The target is the ferric uptake regulation protein from Nitrospinota.

Target sequence: MLNEFDIFKDFLHQQKLRWTPQRKMILDVFLSFDGHVQIESLHEKMQAQDPSLGIATLYRTLKLLVDCGLVEAHSFQNGRKTYERTFHVRHHDHLICTRCETTIEFEHPLIEKYQLEICEQYGFSLKSHKMELLGICRNCRK

Starting minibinder: VSSRERRRRENELIIVRVGRDRFVLPRRRVERLLRRLRRQMRNGYNSETARKLKRQLERALRRSQ

Predicted complex (target, then binder):
């Protein structure tokens, strides 16, 4: 089973680095941000939880997160950098049989496109979506 | 390929499977992630986890063509 914590832990292990409570906390806090964030904002959030954490430690951990693919760094013309989580919008779409409870996960690119267009239309930043299509499966229809 | 067409393709949303979860990302971000992952794998990050992620990124790009 893969998730962001497993990927980061695995990367640290392969780099001969320890999986520490501090590194876990930094990832956990980072995953709480939506969209683009500057290191200063992350640092402020982290200092609210642990005032002893320095910005240099945060920067080093962000570099590790970028290297393992969980974070993307963006550079702007004015020299500013922002960071964004790579895996941002979760997808949980299921077909569910109301008679036998058989559950089939599905995906369709056009559904994703239209959901994002609706979010943009109403000024929403999409965080996740969950669609359940309730019906009768092939086996239960006869 | 025009700049408008290239930008539309780069902004195309694709679905990437990571473990049991599925995520929606622009094609351009998936391509960047794959390049970075391949670089890290050449530099020694070649675990089963890395290989699984690489396969999922590649699969997602093929499905969106």
């Amino acid at each position: 089973m893969l998730n962001e914590f497993d990927i980061f832990k695995d990367f640290l292990h392969q780099q001969k680095l320890r999986w520490t409570p501090q590194r876990k906390m930094i990832l956990d806090v980072f995953l709480s941000f939506d969209g683009h964030v500057q290191i200063e904002s992350l640092h402020e959030k982290m200092q609210a939880q642990d005032p002893s954490l320095g910005i240099a430690t945060l920067y080093r951990t962000l570099k590790l997160l970028v290297d393992c693919g969980l974070v993307e760094a963006h550079s702007f013309q004015n020299g500013r950098k922002t960071y964004e989580r790579t895996f941002h919008v979760r997808h949980h779409d299921h077909l569910i049989c109301t008679r036998c409870e058989t559950t089939i996960e599905f995906e369709h690119p056009l559904i994703e496109k239209y959901q994002l267009e609706i979010c943009e239309q109403y000024g929403f930043s999409l965080k996740s979506h969950k669609m359940e299509l309730l019906g009768i499966c092939r086996n239960c229809r006869k | 390929v025009s700049s408008r067409e290239r930008r539309r393709r780069e902004n195309e949303l694709i679905i990437v499977r990571v473990g049991r979860d599925r995520f929606v990302l622009p094609r351009r971000r998936v391509e960047r992630l794959l390049r970075r992952l391949r670089r890290q794998m050449r530099n020694g990050y070649n675990s089963e986890t890395a290989r699984k992620l690489k396969r999922q990124l590649e699969r997602a790009l093929r499905r969106s063509q």

All structures and binding effects here are computed rather than measured, and may be mistaken.

## Trial 1: Val18

Q: The binder's Val18, in its first strand, rests against target Phe87. Is the Val18→Glu variant predicted to bind more tightly or loosely than the parent, meaning the best design so far?

A: Far more loosely, with no reliable pose. A charged carboxylate is probably costly to bury against an aromatic ring. The swap is dropped.

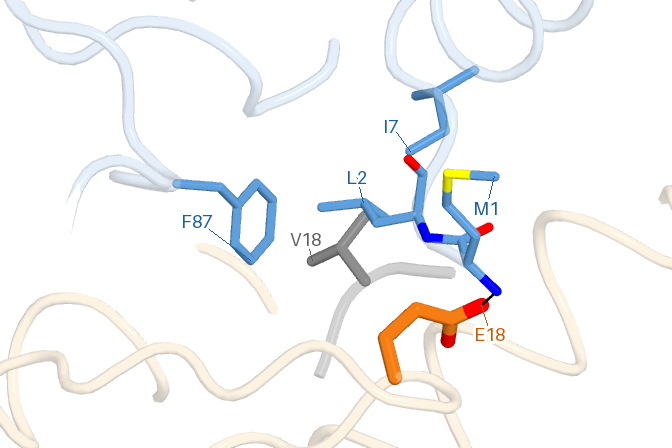
Val18→Glu near target Leu2, Ile7 and Phe87, with the old side chain gray, the new one orange and target residues blue. In every panel, a dashed line is a polar contact in that particular model; the discussion ignores those that don't recur across predictions.

## Trial 2: Leu13

Q: In the same strand, binder Leu13 touches target Lys113 and Leu116. Does Leu13→Pro strengthen predicted binding?

A: Yes, and this becomes the parent. Pro13 keeps those partners and adds target Glu112. Its rigid ring may steady the local backbone.

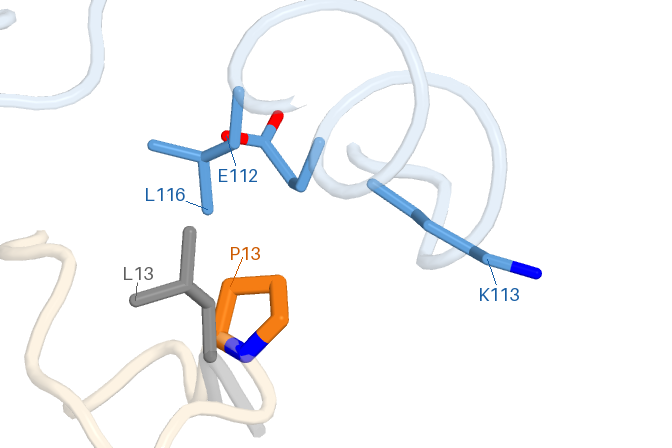
Leu13→Pro with target Glu112, Lys113 and Leu116.

## Trial 3: Gln40, Lys52 and Leu53

Q: Binder Gln40, in helix 2, lies against target Asp67. In helix 3, Lys52 grazes target Leu2, and Leu53 grazes target Leu2, Ile7 and Phe87. Do Gln40→Glu, Lys52→Arg and Leu53→Ile make a stronger predicted binder?

A: No, a much weaker one, without a dependable pose, so all are discarded. Glu40 might repel target Asp67, but no swap is tested alone.

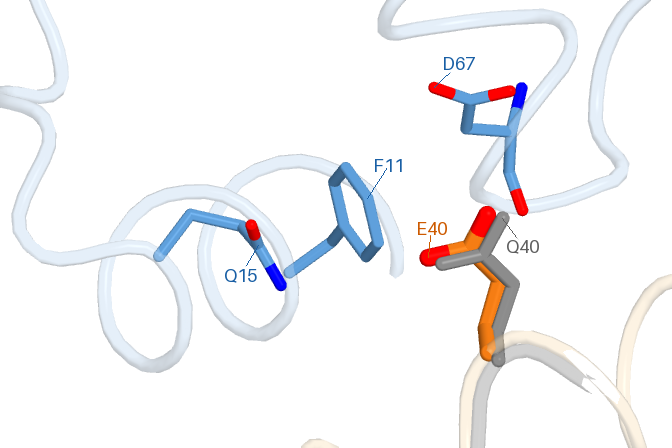
Gln40→Glu, laid onto the parent's pose, near target Phe11, Gln15 and Asp67.

## Trial 4: Tyr45

Q: Binder Tyr45, in a loop, hydrogen-bonds to target Asp10 and sits against Asp10, Phe11 and Gln14. Is the Tyr45→Trp variant a poorer predicted binder than the parent?

A: No, it is better, and is carried forward. Trp45 still bonds to target Asp10 and now also reaches Ile7 and Cys68. The larger indole probably fills this patch more fully while still donating a hydrogen bond.

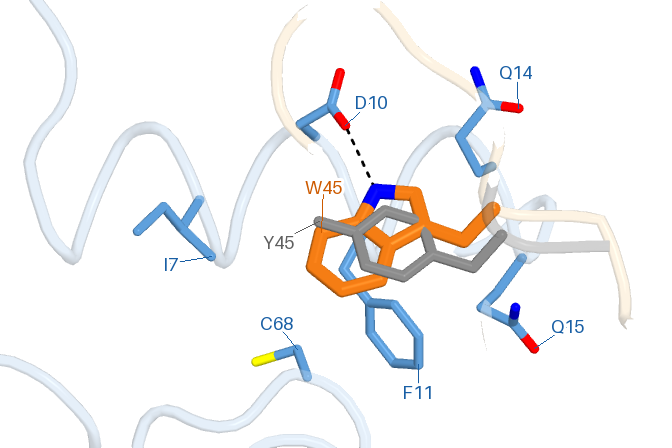
Tyr45→Trp among target Ile7, Asp10, Phe11, Gln14 and Cys68.

## Trial 5: Phe23

Q: Binder Phe23, in strand 2, leans on target Phe87 and Arg90. How does Phe23→Tyr compare with the parent in predicted affinity?

A: It matches closely, so the parent stays. Tyr23 adds contact with target Val89 and a hydrogen bond to Arg90, which may only repay the cost of taking its hydroxyl out of water.

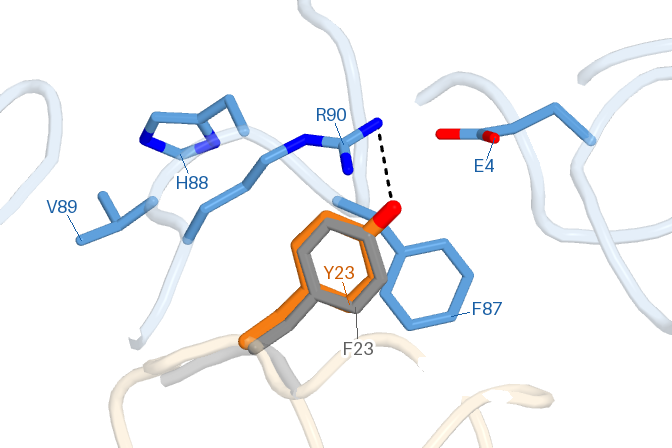
Phe23→Tyr beside target Phe87, Val89 and Arg90.

## Trial 6: Gly19

Q: Binder Gly19, in the loop between the strands, just brushes target Leu2. Is Gly19→Phe modelled as tighter or looser?

A: Neither, and it is not kept. The ring meets target Leu2, Asn3, Glu4, Ile7 and Phe87, but binder Pro13 loses target Glu112 and Leu116, and binder Ile15 loses target Glu107. Gains and losses may cancel.

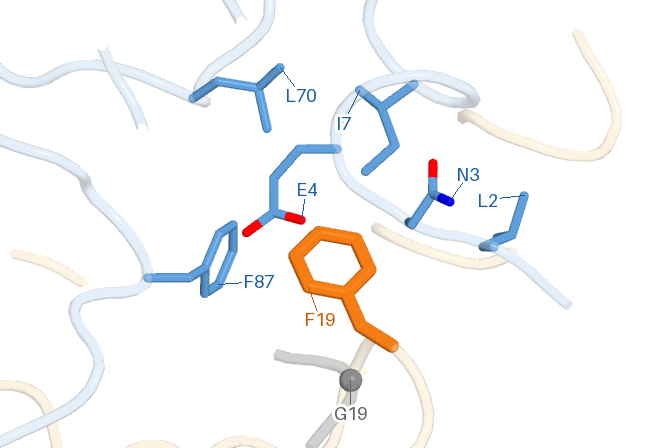
Gly19→Phe near target Leu2, Asn3, Glu4, Ile7 and Phe87.

## Trial 7: Ser47

Q: The binder's loop residue Ser47 hydrogen-bonds to target Asp10 and touches Gln14. Does Ser47→Leu strengthen computed binding?

A: No, binding gets far weaker and the pose becomes uncertain. Leucine cannot replace the hydroxyl's bond and may crowd the target's aspartate. Ser47 stays.

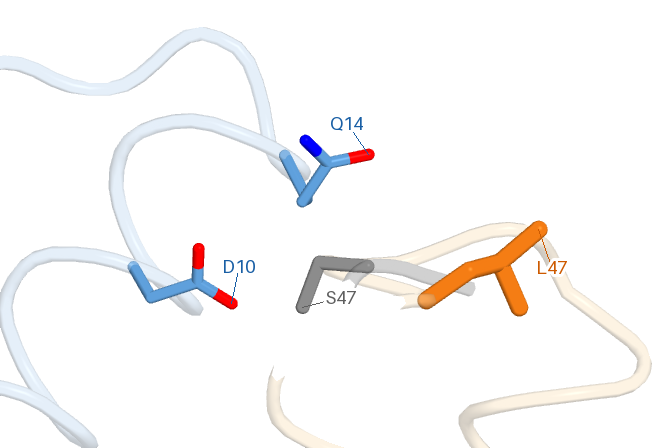
Ser47→Leu, laid onto the parent's pose, beside target Asp10 and Gln14.

## Trial 8: Phe23, Arg36 and Thr49

Q: Binder Phe23 contacts target Phe87 and Arg90, Arg36 in helix 2 contacts target Val66 and Asp67, and Thr49 in helix 3 contacts target Leu2, Ile7 and Asp10. Do Phe23→Tyr, Arg36→Ile and Thr49→Ile give a stronger predicted binder?

A: Yes, and all join the parent. Tyr23 adds target Val89, Ile36 shifts to target Gly69, and Ile49 adds target Asp6. Binder Arg29 also gains a hydrogen bond to the backbone of target Thr86. Since Tyr23 alone changes little, nonpolar packing by one or both isoleucines is a plausible cause.

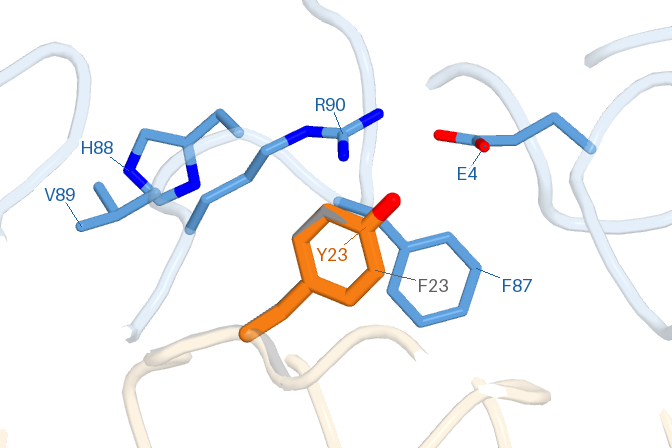
Phe23→Tyr, one of this trial's swaps, with target Phe87, Val89 and Arg90.

## Trial 9: Arg29, Trp45 and Arg63

Q: Binder Arg29, in helix 2, forms salt bridges with target Glu72 and Glu84 and hydrogen bonds with His88 and the Thr86 backbone. Trp45 covers the target's Phe11 patch, and Arg63 in helix 3 skims target Glu107. Do Arg29→Lys, Trp45→Leu and Arg63→His make a poorer predicted binder?

A: Yes, far poorer, so the parent stands. Lys29 keeps the salt bridges but not the hydrogen bonds, Leu45 touches only target Gln14, and His63 has no lasting partner. The losses at 29 and 45 both look costly, though this trial cannot separate them.

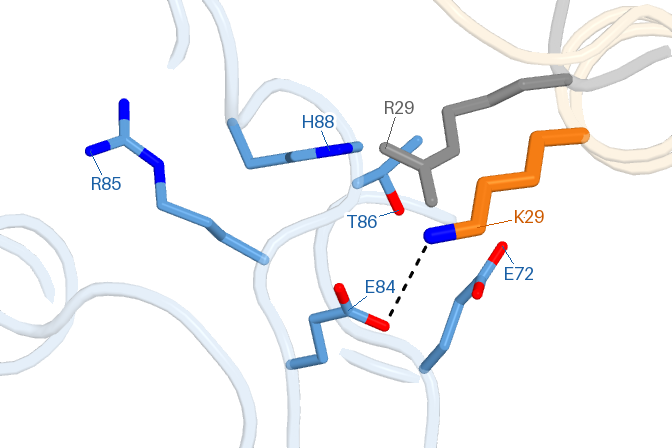
Arg29→Lys near target Glu72, Glu84, Thr86 and His88.

## Trial 10: Val18

Q: Binder Val18 now touches target Leu2 and Phe87. How does the expected affinity of Val18→Leu compare with the parent's?

A: It is about equal, and Val18 stays. Leu18 extends to target Asn3, Glu4 and Ile7, and binder Gly19 gains a backbone hydrogen bond with target Leu2. Either nonpolar side chain seems to serve, and the contacts do not explain the lack of gain.

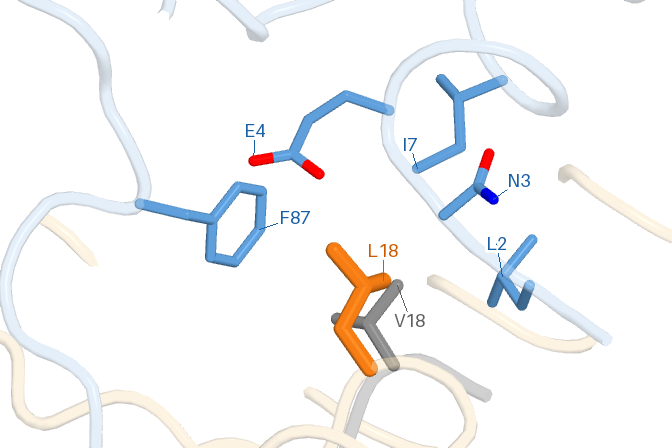
Val18→Leu among target Leu2, Asn3, Glu4, Ile7 and Phe87.

## Trial 11: Arg20

Q: The binder's loop residue Arg20 lies against target Met1. Is Arg20→Ile predicted to be tighter or looser?

A: Neither, so the parent is unchanged. Ile20 touches the same methionine, suggesting that this contact needs no charge.

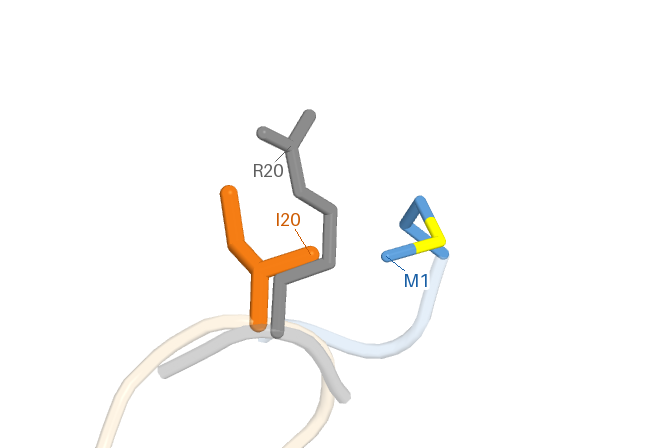
Arg20→Ile beside target Met1.

## Trial 12: Arg20

Q: Does Arg20→Met, at that same binder contact with target Met1, strengthen modelled binding?

A: No, it stays about the same, and Arg20 remains. Met20 also rests on target Met1, and the backbone of binder Gly44 bonds to target Gln14. The target's chain end may be too exposed to discriminate among these side chains.

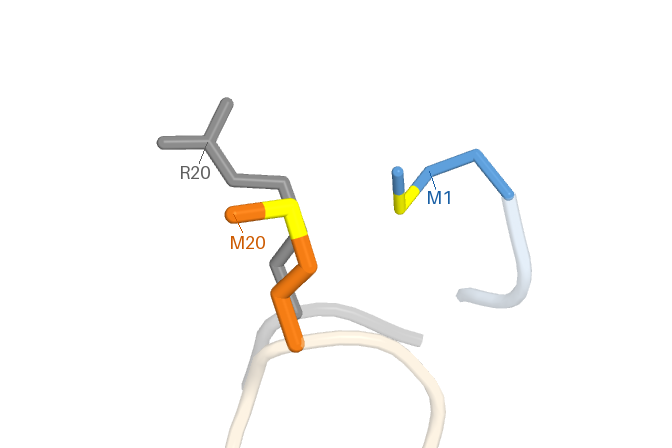
Arg20→Met beside target Met1.

## Trial 13: Trp45

Q: Binder Trp45 nestles among target Ile7, Phe11, Gln14 and Cys68 and bonds to Asp10. Is the Trp45→Lys variant a stronger predicted binder?

A: No, it is much weaker and is set aside. Lys45 only grazes target Gln14, and binder Gln40 loses hold of target Asp67. A flexible, charged chain apparently cannot replace a broad ring, even with an aspartate nearby.

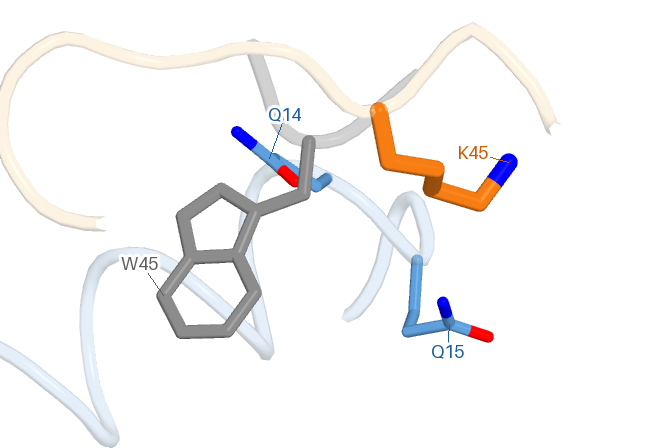
Trp45→Lys near target Gln14 and Gln15, with the old binder laid onto the new pose.

## Trial 14: Tyr23

Q: Binder Tyr23 sits against target Phe87, Val89 and Arg90. Does reverting it, Tyr23→Phe, give a poorer predicted binder?

A: No, an equivalent one, and Tyr23 stays. Phe23 has the same partners, so the hydroxyl again looks dispensable.

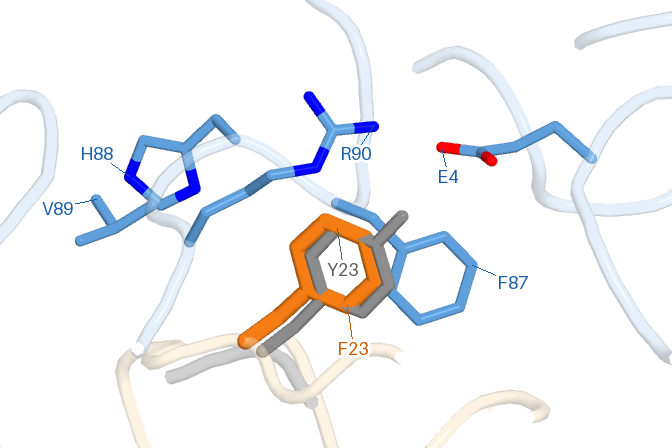
Tyr23→Phe with target Phe87, Val89 and Arg90.

## Trial 15: Val18, Asp21 and Lys52

Q: Binder Val18 contacts target Leu2 and Phe87, Asp21 in strand 2 skims target Arg90, and Lys52 skims target Leu2. How do Val18→Leu, Asp21→Asn and Lys52→Glu together compare with the parent in predicted affinity?

A: They outperform it and are all kept. Leu18 adds target Ile7, Asn21 has no steady partner, and Glu52 still skims target Leu2. Binder Gly19 gains its backbone bond with target Leu2, while binder Ile15 loses target Glu107 and Glu112, and binder Arg22 loses its backbone bond with target His91. Leu18 alone makes little difference, and the contacts leave the source of the gain unclear.

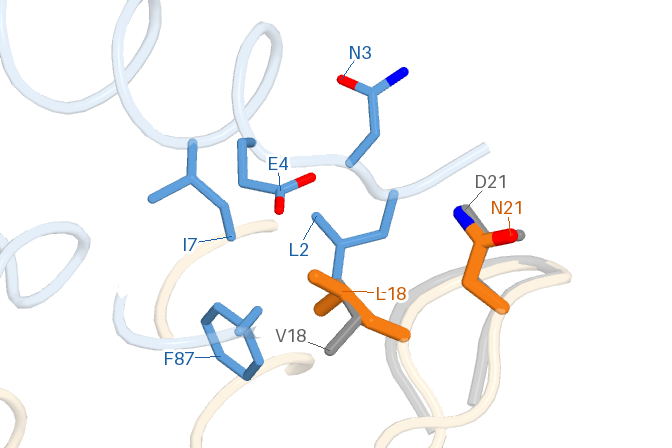
Val18→Leu and Asp21→Asn, with target Leu2, Ile7 and Phe87 drawn and the old binder laid onto the new pose.

## Trial 16: Leu53

Q: Binder Leu53 only just reaches target Ile7 and Phe87. Is Leu53→Phe expected to bind more tightly or loosely?

A: Neither, so Leu53 stays. Phe53 settles against both residues, but binder Ile36 loses target Gly69, perhaps offsetting that.

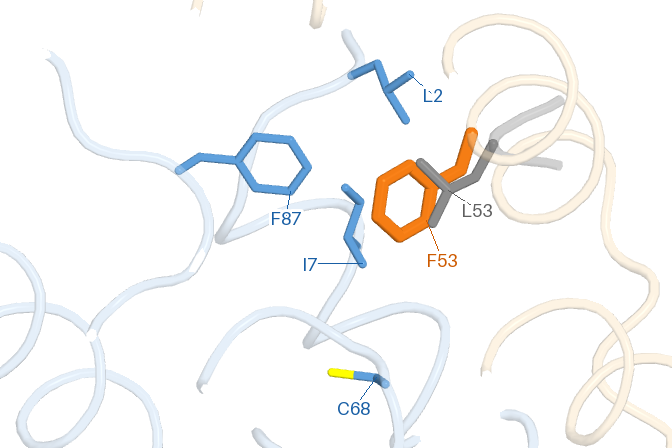
Leu53→Phe near target Ile7 and Phe87.

## Trial 17: Gly19, Arg32 and Glu52

Q: Binder Gly19 shares a backbone hydrogen bond with target Leu2, Arg32 in helix 2 forms a salt bridge with target Glu72, and Glu52 brushes target Leu2. Do Gly19→Asn, Arg32→Ser and Glu52→Lys strengthen predicted binding?

A: No, binding gets weaker, and none is kept. Asn19 retains the backbone bond and adds target Asn3, Lys52 rests on target Leu2, and Ser32 makes no steady contact. The lost salt bridge is a likely cause, though the other swaps may contribute.

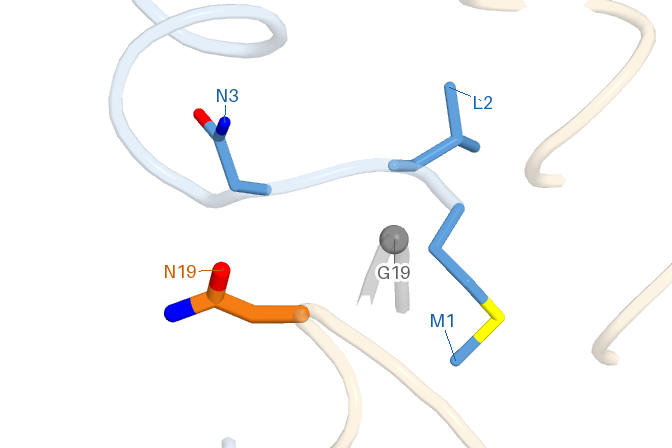
Gly19→Asn near target Met1, Leu2 and Asn3.

## What the target wants

The best design comes from trial 15 and is predicted to bind far better than the start. It carries Leu13→Pro, Val18→Leu, Asp21→Asn, Phe23→Tyr, Arg36→Ile, Tyr45→Trp, Thr49→Ile and Lys52→Glu.

Final sequence: VSSRERRRRENEPIIVRLGRNRYVLPRRRVERLLRILRRQMRNGWNSEIARELKRQLERALRRSQ

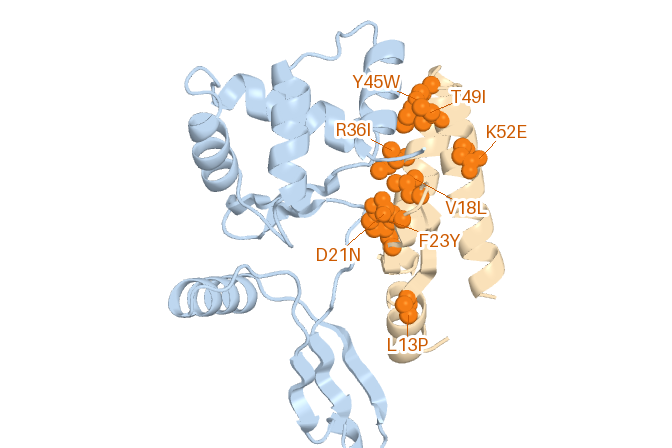
The final complex, with the target pale blue, the binder pale orange and side chains that differ from the start as orange spheres.

The predictions favor nonpolar cover for target Leu2, Ile7, Gly69 and Phe87, supplied by binder Leu18, Leu25, Leu33, Ile36 and Ile49, with either Phe or Tyr at 23. At binder position 45 they favor a large aromatic hydrogen-bond donor, Trp over Tyr, against target Phe11 and Asp10. A small hydroxyl at 47 also suits target Asp10.

The best model pairs binder Arg29 with target Glu72 and Glu84, Arg32 with target Glu72, and Gln40 with the backbone of target Asp67, although these binder residues are only tested in combined swaps. Proline is favored over leucine at binder position 13, even though it is not among the final contacts.

The predictions argue against Glu at binder position 18, Lys at 45 and Leu at 47. Position 20 is tolerant, and extra bulk at 19 or 53 adds contacts without improving predicted affinity.